Target, the DUF4440 domain-containing protein from Microbacterium testaceum: MDTEAAWAAERALLRPDVRHDETALRTLLAPDFREFGQSGRAYDRNQMIAALLVSPGEDVPIHLSEQTTLPLGPDTVLLTYLLSHDGRLSRRSSVWRCADGEPRLVFHQGTSVGG

Starting nanobody binder, numbered sequentially along its chain: EVQLLESGGGLVQAGDSLRLSCAASGRTSSSGAMGWFRQAPGKEREFVAAIGKITGLTYYADSVKGRFTISRDNAKNTVYLQMNSLKPEDTAIYYCAAGTKVGGSRLRRQESYDYWGQGTQVTVSS

Backbone model:
């Protein structure tokens, strides 16, 4: 299991240059990707890419804390962390499949903290 | 097509440092990786170092860990190999390679790379 690659890929998806790059997004997001957003909206891969490509590229500080890594199988890992974005807190969970050393995001969910 | 241009090779003495550069041009992928391989006379081409373009993770052959550092400049689409504490056994033609793989241990394999430079000679005298 290449958990270092999963964390590096998770951090890459938080970068504006990656979030506005369709080729990079299709490389990192699994074909069966699902996300439940903080608003309760559900996204598949195409819906998430479309949303990201039109979103504003904000130069806002981002900080991760409380990172936890839980192996779920030989090529699958659950990542959890607390994300601070523009002073707003959310708890994040991501399931990465790292078959053949290539990390693919299978699932992501964000939950607002407070507010 | 991607074109890779290595530079910075030369003749140095043992213990010296040298910095190789590899500039990529043409249709490049933001998700791919770049790496360095080397081939000494009479030996097979071997992995030296690689860096994932998206992840920024670095990988090194055991024989160069602690002495060589790979880095990248995204704005210039260029990867660098800083080679410190050079030894005569580092003498080889150094090849830059580029591919579409994101990361992981597969970046150590030649088969993960689709494009190759012409090579630059590094010679380390005792």
């Amino acid at each position: 299991m290449d958990t270092e690659a999963a964390w590096a890929a998770e951090r890459a998806l938080l970068r504006p240059d990656v979030r506005h790059d369709e080729t990079a997004l299709r490389t990192l997001l699994a074909p069966d990707f699902r996300e439940f957003g903080q608003s309760g909206r559900a996204y598949d891969r195409n819906q998430m890419i479309a949303a990201l490509l039109v979103s504003p590229g904000e130069d806002v500080p981002i900080h991760l804390s409380e990172q936890t890594t839980l192996p779920l199988g030989p090529d699958t890992v659950l990542l959890t962390y607390l994300l601070s974005h523009d002073g707003r807190l959310s708890r994040r969970s991501s399931v990465w499949r790292c078959a053949d050393g290539e990390p693919r995001l299978v699932f992501h969910q964000g939950t607002s903290v407070g507010g | 097509e991607v074109q890779l241009l290595e530079s910075g090779g030369g003749l140095v003495q043992a213990g010296d440092s040298l910095r190789l550069s590899c500039a990529a041009s043409g249709r490049t992928s933001s998700s791919g990786a770049m790496g360095w391989f080397r081939q000494a006379p009479g030996k097979e081409r071997e992995f030296v170092a690689a860096i994932g373009k998206i992840t920024g993770l670095t990988y090194y052959a055991d024989s160069v860990k602690g002495r060589f550092t790979i880095s990248r400049d995204n704005a210039k689409n260029t990867v660098y190999l800083q080679m410190n504490s050079l030894k005569p056994e580092d003498t080889a033609i150094y090849y830059c390679a580029a591919g579409t793989k994101v990361g992981g241990s597969r970046l150590r394999r030649q088969e993960s790379y689709d494009y190759w430079g012409q090579g630059t000679q590094v010679t380390v005298s005792s």

All structures and binding outcomes here are computational predictions, with nothing measured by experiment.

## Trial 1: S30N/R106L

In the starting design, the first incumbent, binder S30 in CDR1 hydrogen-bonds to target D21, and R106 in CDR3 rests against target D100. What does S30N/R106L do?

Result: Predicted binding is essentially unchanged, so the incumbent stays. N30 and L106 keep those contacts, and binder V102 adds packing against target E102. The arginine's charge appears dispensable, at least in this pairing.

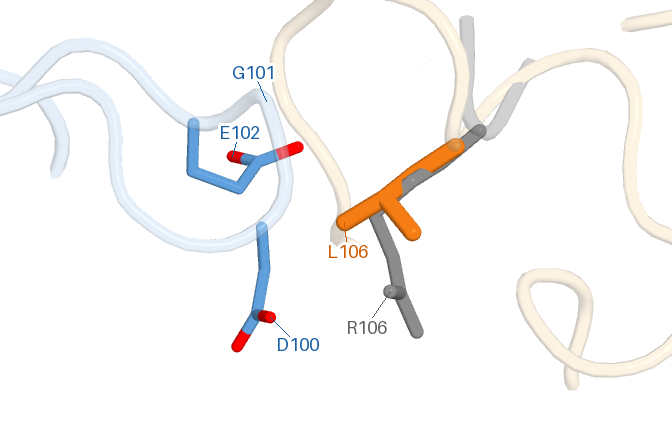
R106L near target D100, G101 and E102, with the old side chain gray, the new one orange and target residues blue. Throughout, dashed lines are the polar contacts of just the one model drawn; a bond that most other predictions lack is treated as absent in the text.

## Trial 2: L57K

Binder L57 in CDR2 lies against the helical target residues E4, A5 and A8. How does L57K fare?

Result: The modelled interaction gets weaker, and L57 stays. The variant cannot be placed reliably, so its contacts are unknown. A charged side chain probably suits the alanines poorly, despite the nearby glutamate.

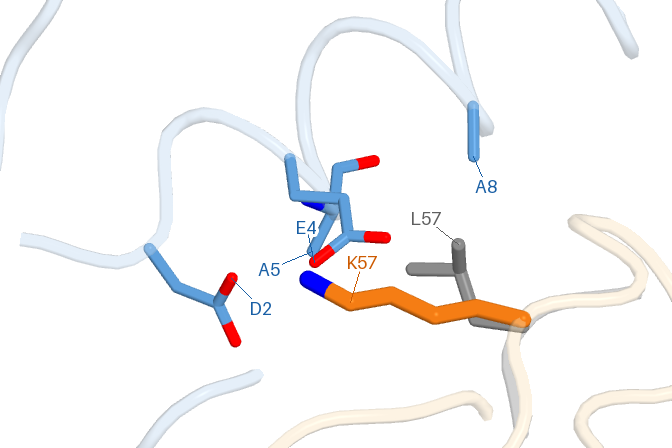
L57K laid onto the earlier design's pose, beside target D2, E4, A5 and A8.

## Trial 3: V102L/R106K

In CDR3, binder V102 touches target T27 and P103 and makes a backbone hydrogen bond to target E102, while binder R106 meets target D100. What follows from V102L/R106K?

Result: The variant ranks about level and is not kept. L102 contacts target T27 and E102 without the hydrogen bond, and K106 only grazes D100. Both positions seem to tolerate similar side chains.

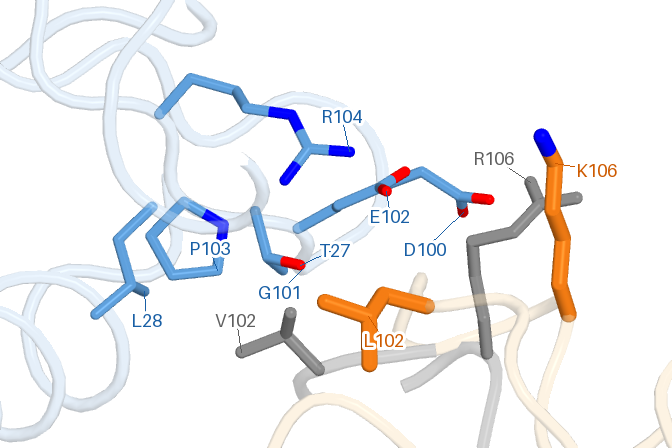
V102L/R106K near target T27, D100, E102 and P103.

## Trial 4: L57W/G103Y

Binder L57 covers target E4, A5 and A8, while G103 in CDR3 brushes target G101 and E102. What happens when L57W/G103Y makes both aromatic?

Result: There is a large predicted loss, and the incumbent stands. No dependable binding arrangement emerges. The rings may crowd the interface, but neither change can be blamed individually.

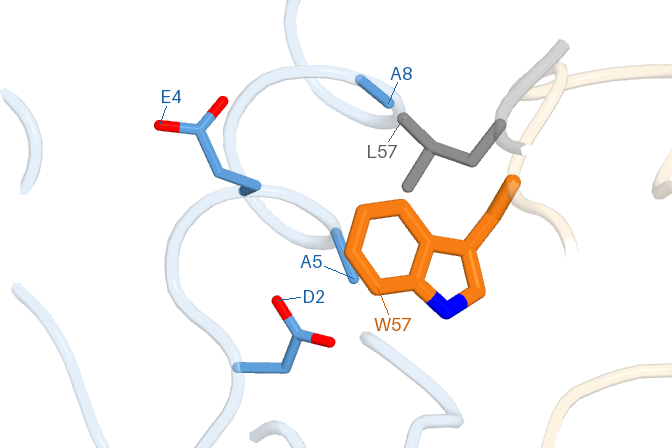
L57W beside target D2, E4, A5 and A8.

## Trial 5: K101V

Binder K101 in CDR3 leans on target E102. Does removing its charge with K101V matter?

Result: Predicted binding is about the same, and K101 stays. V101 still touches target E102, though binder V102 loses its backbone hydrogen bond to that residue. The lysine seems to supply packing that valine can also provide.

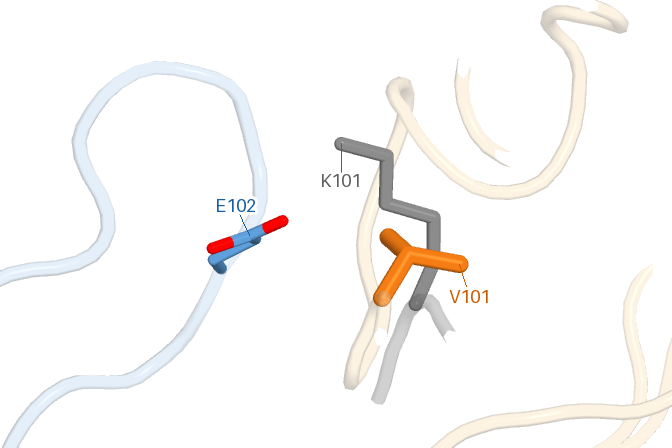
K101V beside target E102.

## Trial 6: S31A

Binder S31 in CDR1 sits against the helical target residue T27 and hydrogen-bonds to it. What is the effect of S31A?

Result: Predicted binding is improved, making this variant the incumbent. A31 touches T27 without the hydrogen bond, and binder V102 loses its contact with T27. The contacts do not explain the gain.

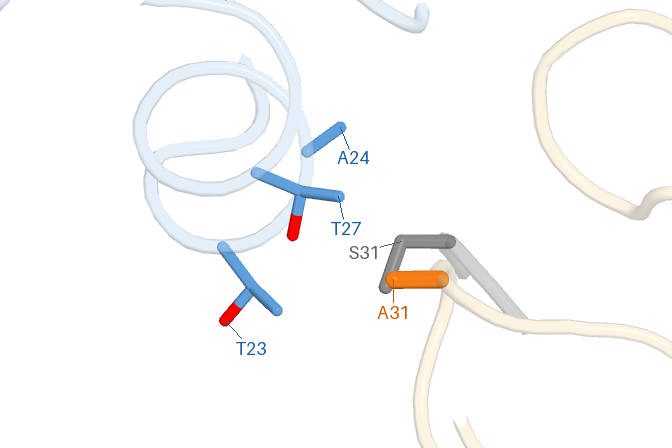
S31A near target T23, A24 and T27.

## Trial 7: L57V

L57V shortens the binder side chain that meets target E4, A5 and A8, while keeping it hydrophobic. How does it compare?

Result: It ranks far lower and is dropped. Its position on the target is uncertain. Taken with the lysine and tryptophan variants, this suggests that the patch needs leucine's reach and shape as well as its nonpolar character.

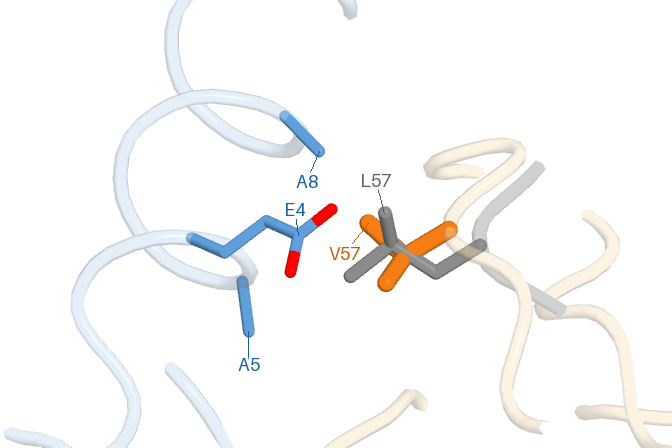
L57V beside target E4, A5 and A8.

## Trial 8: T55V/G104S

Binder T55 in CDR2 nestles against target A8 and A9, and G104 in CDR3 lightly contacts target D2 and G101. What does T55V/G104S bring?

Result: Predicted binding is sharply reduced, so the incumbent remains. The modelled complex is too uncertain to give contacts. Losing threonine's hydroxyl or glycine's flexibility could be responsible, and this trial cannot separate them.

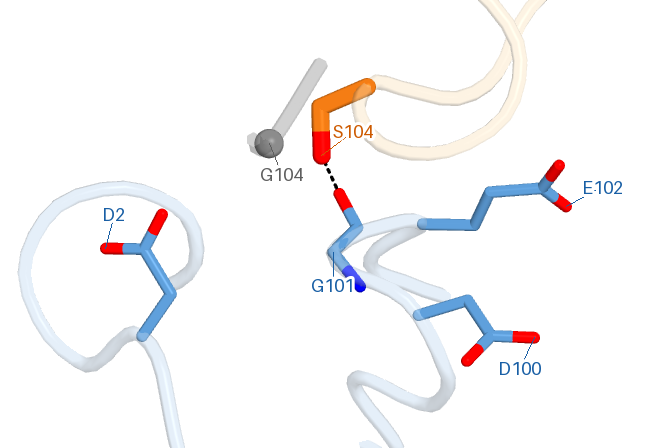
G104S near target D2, D100, G101 and E102.

## Trial 9: T55S

T55S keeps the hydroxyl but removes a methyl group from the binder residue touching target A8 and A9. What is the outcome?

Result: The modelled interaction gets much weaker, with no trustworthy placement, and T55 stays. The methyl probably helps fill space against the alanines. Valine retains it, but was tried only in a losing pair, so the hydroxyl may matter too.

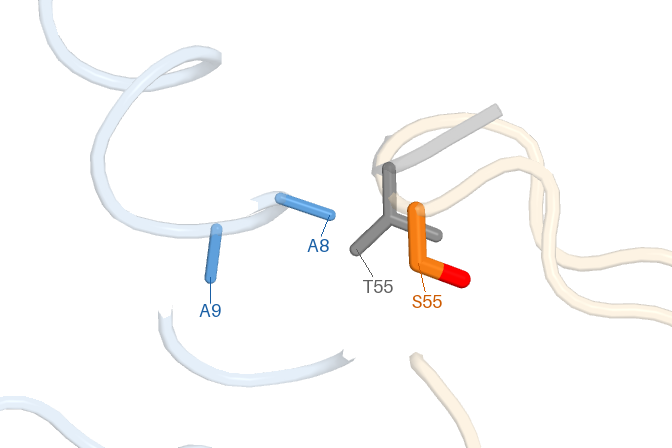
T55S beside target A8 and A9.

## Trial 10: Y59L

Binder Y59 in CDR2 only just reaches target D2. What does Y59L do?

Result: The ranking hardly moves, and the incumbent is retained. L59 makes no persistent target contact, and the binder shifts. Its S105 gains a backbone hydrogen bond to target D2, while its S30 and A31 release target D21 and T27, respectively. These effects may offset one another.

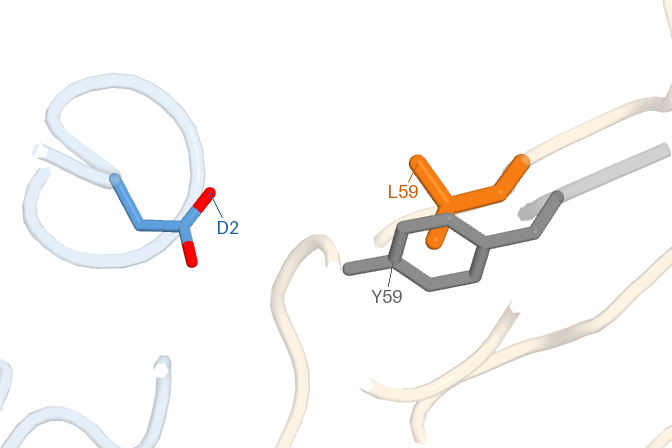
Y59L near target D2.

## Trial 11: I54M

Binder I54 in CDR2 fits against target A24, T27 and L28 and makes a backbone hydrogen bond to target R15. How does I54M perform?

Result: The change is predicted to diminish binding and is discarded. M54 keeps the R15 bond and touches target V18, A24 and L28. Binder S29 and S30 gain hydrogen bonds to target D21, and binder A31 meets target A24, but binder T55 loses target A9. Despite the added contacts, flexible methionine may fit less snugly than branched isoleucine.

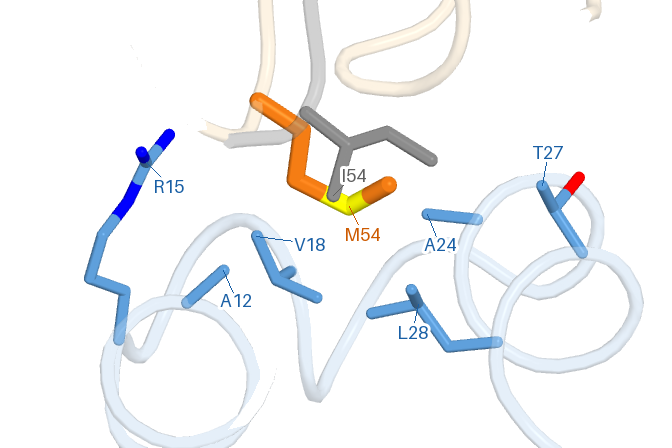
I54M among target R15, V18, A24, T27 and L28.

## Trial 12: G103S/G104K

Binder G103 skims target G101 and E102, and binder G104 makes faint contact with target D2 and G101. What comes of G103S/G104K?

Result: A predicted gain makes this the new incumbent. S103 hydrogen-bonds to target D100 and touches E102. K104 forms a salt bridge with target D2, makes a backbone-to-backbone hydrogen bond with D100 and rests on G101. Binder S105 adds hydrogen bonds to target D100, while binder A31 loses target T27. Hydrogen-bond donors and positive charge likely suit these acidic loops, though each change's share is unknown.

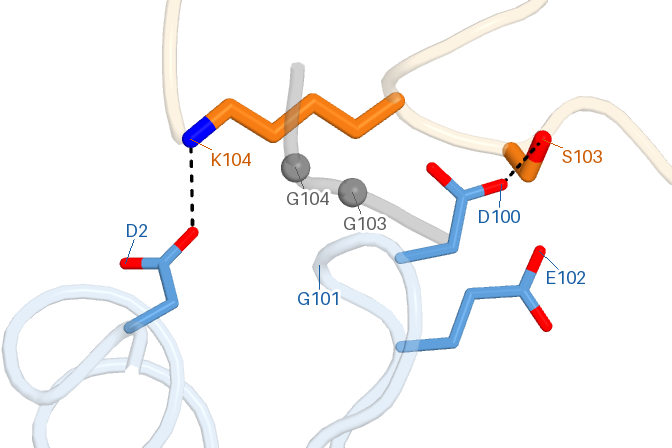
G103S/G104K near target D2, D100, G101 and E102.

## Trial 13: G52K

Binder G52 in CDR2 has no lasting contact with the target. What happens with G52K?

Result: The modelled interaction gets much stronger, and the variant becomes the incumbent. K52 forms a salt bridge with target E102. Its long, positive side chain probably spans a gap that glycine leaves open.

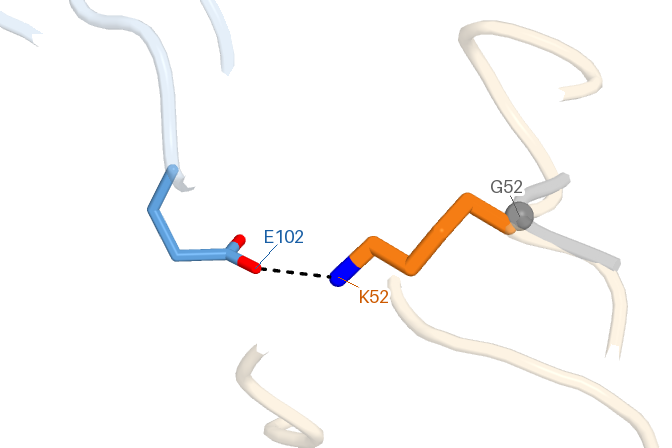
G52K beside target E102.

## Trial 14: S30T

Binder S30 hydrogen-bonds to target D21. Does the extra methyl of S30T make a difference?

Result: Predicted binding is reduced, and S30 stays. T30 holds no consistent target contact. Branching near the backbone may disfavor the hydrogen bond that serine and asparagine both make. That may not be the whole reason, since Y59L loses the same bond without a clear penalty.

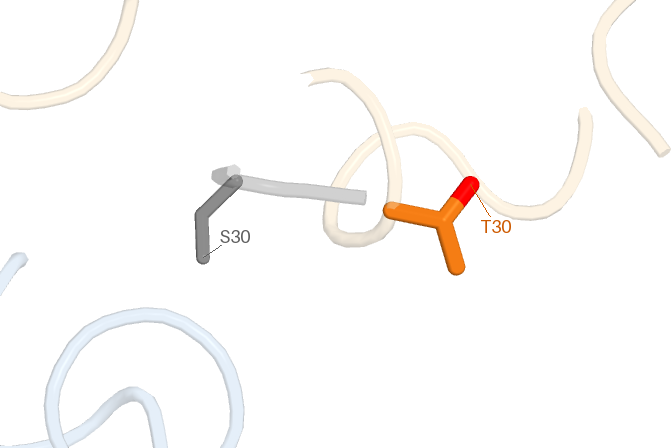
S30T with the old binder laid onto the new pose, and no target residue close enough to draw.

## Trial 15: K104E

Binder K104 has a salt bridge to target D2, a backbone hydrogen bond with D100 and packing against G101. What does reversing its charge with K104E do?

Result: The predicted loss is large, and K104 stays. E104 still touches target G101 and makes a backbone hydrogen bond to E102, but the links to D2 and D100 disappear, as does binder S105's backbone bond to D100. Repulsion from the acidic surface is the likely cause.

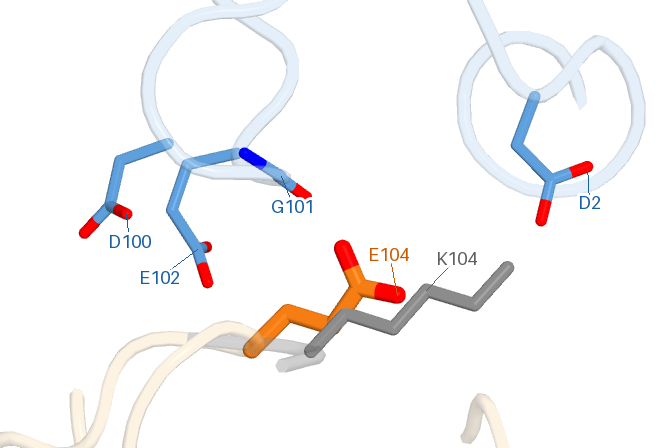
K104E near target D2, D100, G101 and E102.

## What this target wants

The best design carries S31A/G52K/G103S/G104K and ranks far higher than the start: EVQLLESGGGLVQAGDSLRLSCAASGRTSSAGAMGWFRQAPGKEREFVAAIKKITGLTYYADSVKGRFTISRDNAKNTVYLQMNSLKPEDTAIYYCAAGTKVSKSRLRRQESYDYWGQGTQVTVSS

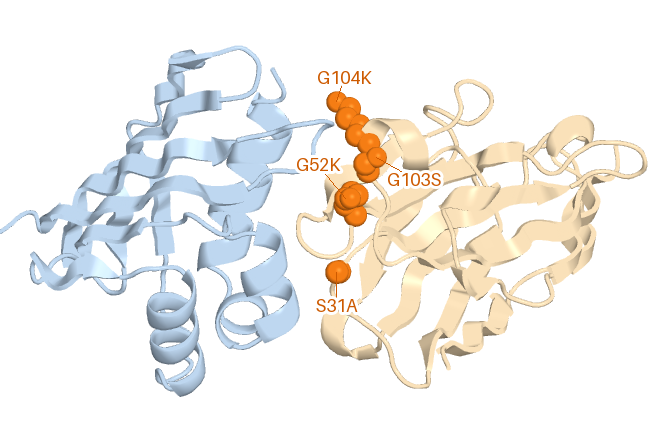
The final complex, with the target pale blue, the binder pale orange and side chains that differ from the start as orange spheres.

The predictions favor positive side chains placed to reach the target's acidic loops: binder K52 for target E102, and binder K104 for target D2. Small polar residues at binder 103 and 105 supply hydrogen bonds to target D100. Placement seems important, since variants lacking the charge at binder 101 or 106 rank about level.

Against the target's helices, the predictions favor keeping the binder's closely fitting I54, T55 and L57. In CDR1, they favor alanine at 31 and a small hydrogen-bond donor such as serine at 30, facing target D21. On the binder, they argue against negative charge at 104, threonine at 30, methionine at 54, trimming T55, and shortening or charging L57. Aromatic rings at 57 and 103 also fare poorly when introduced together.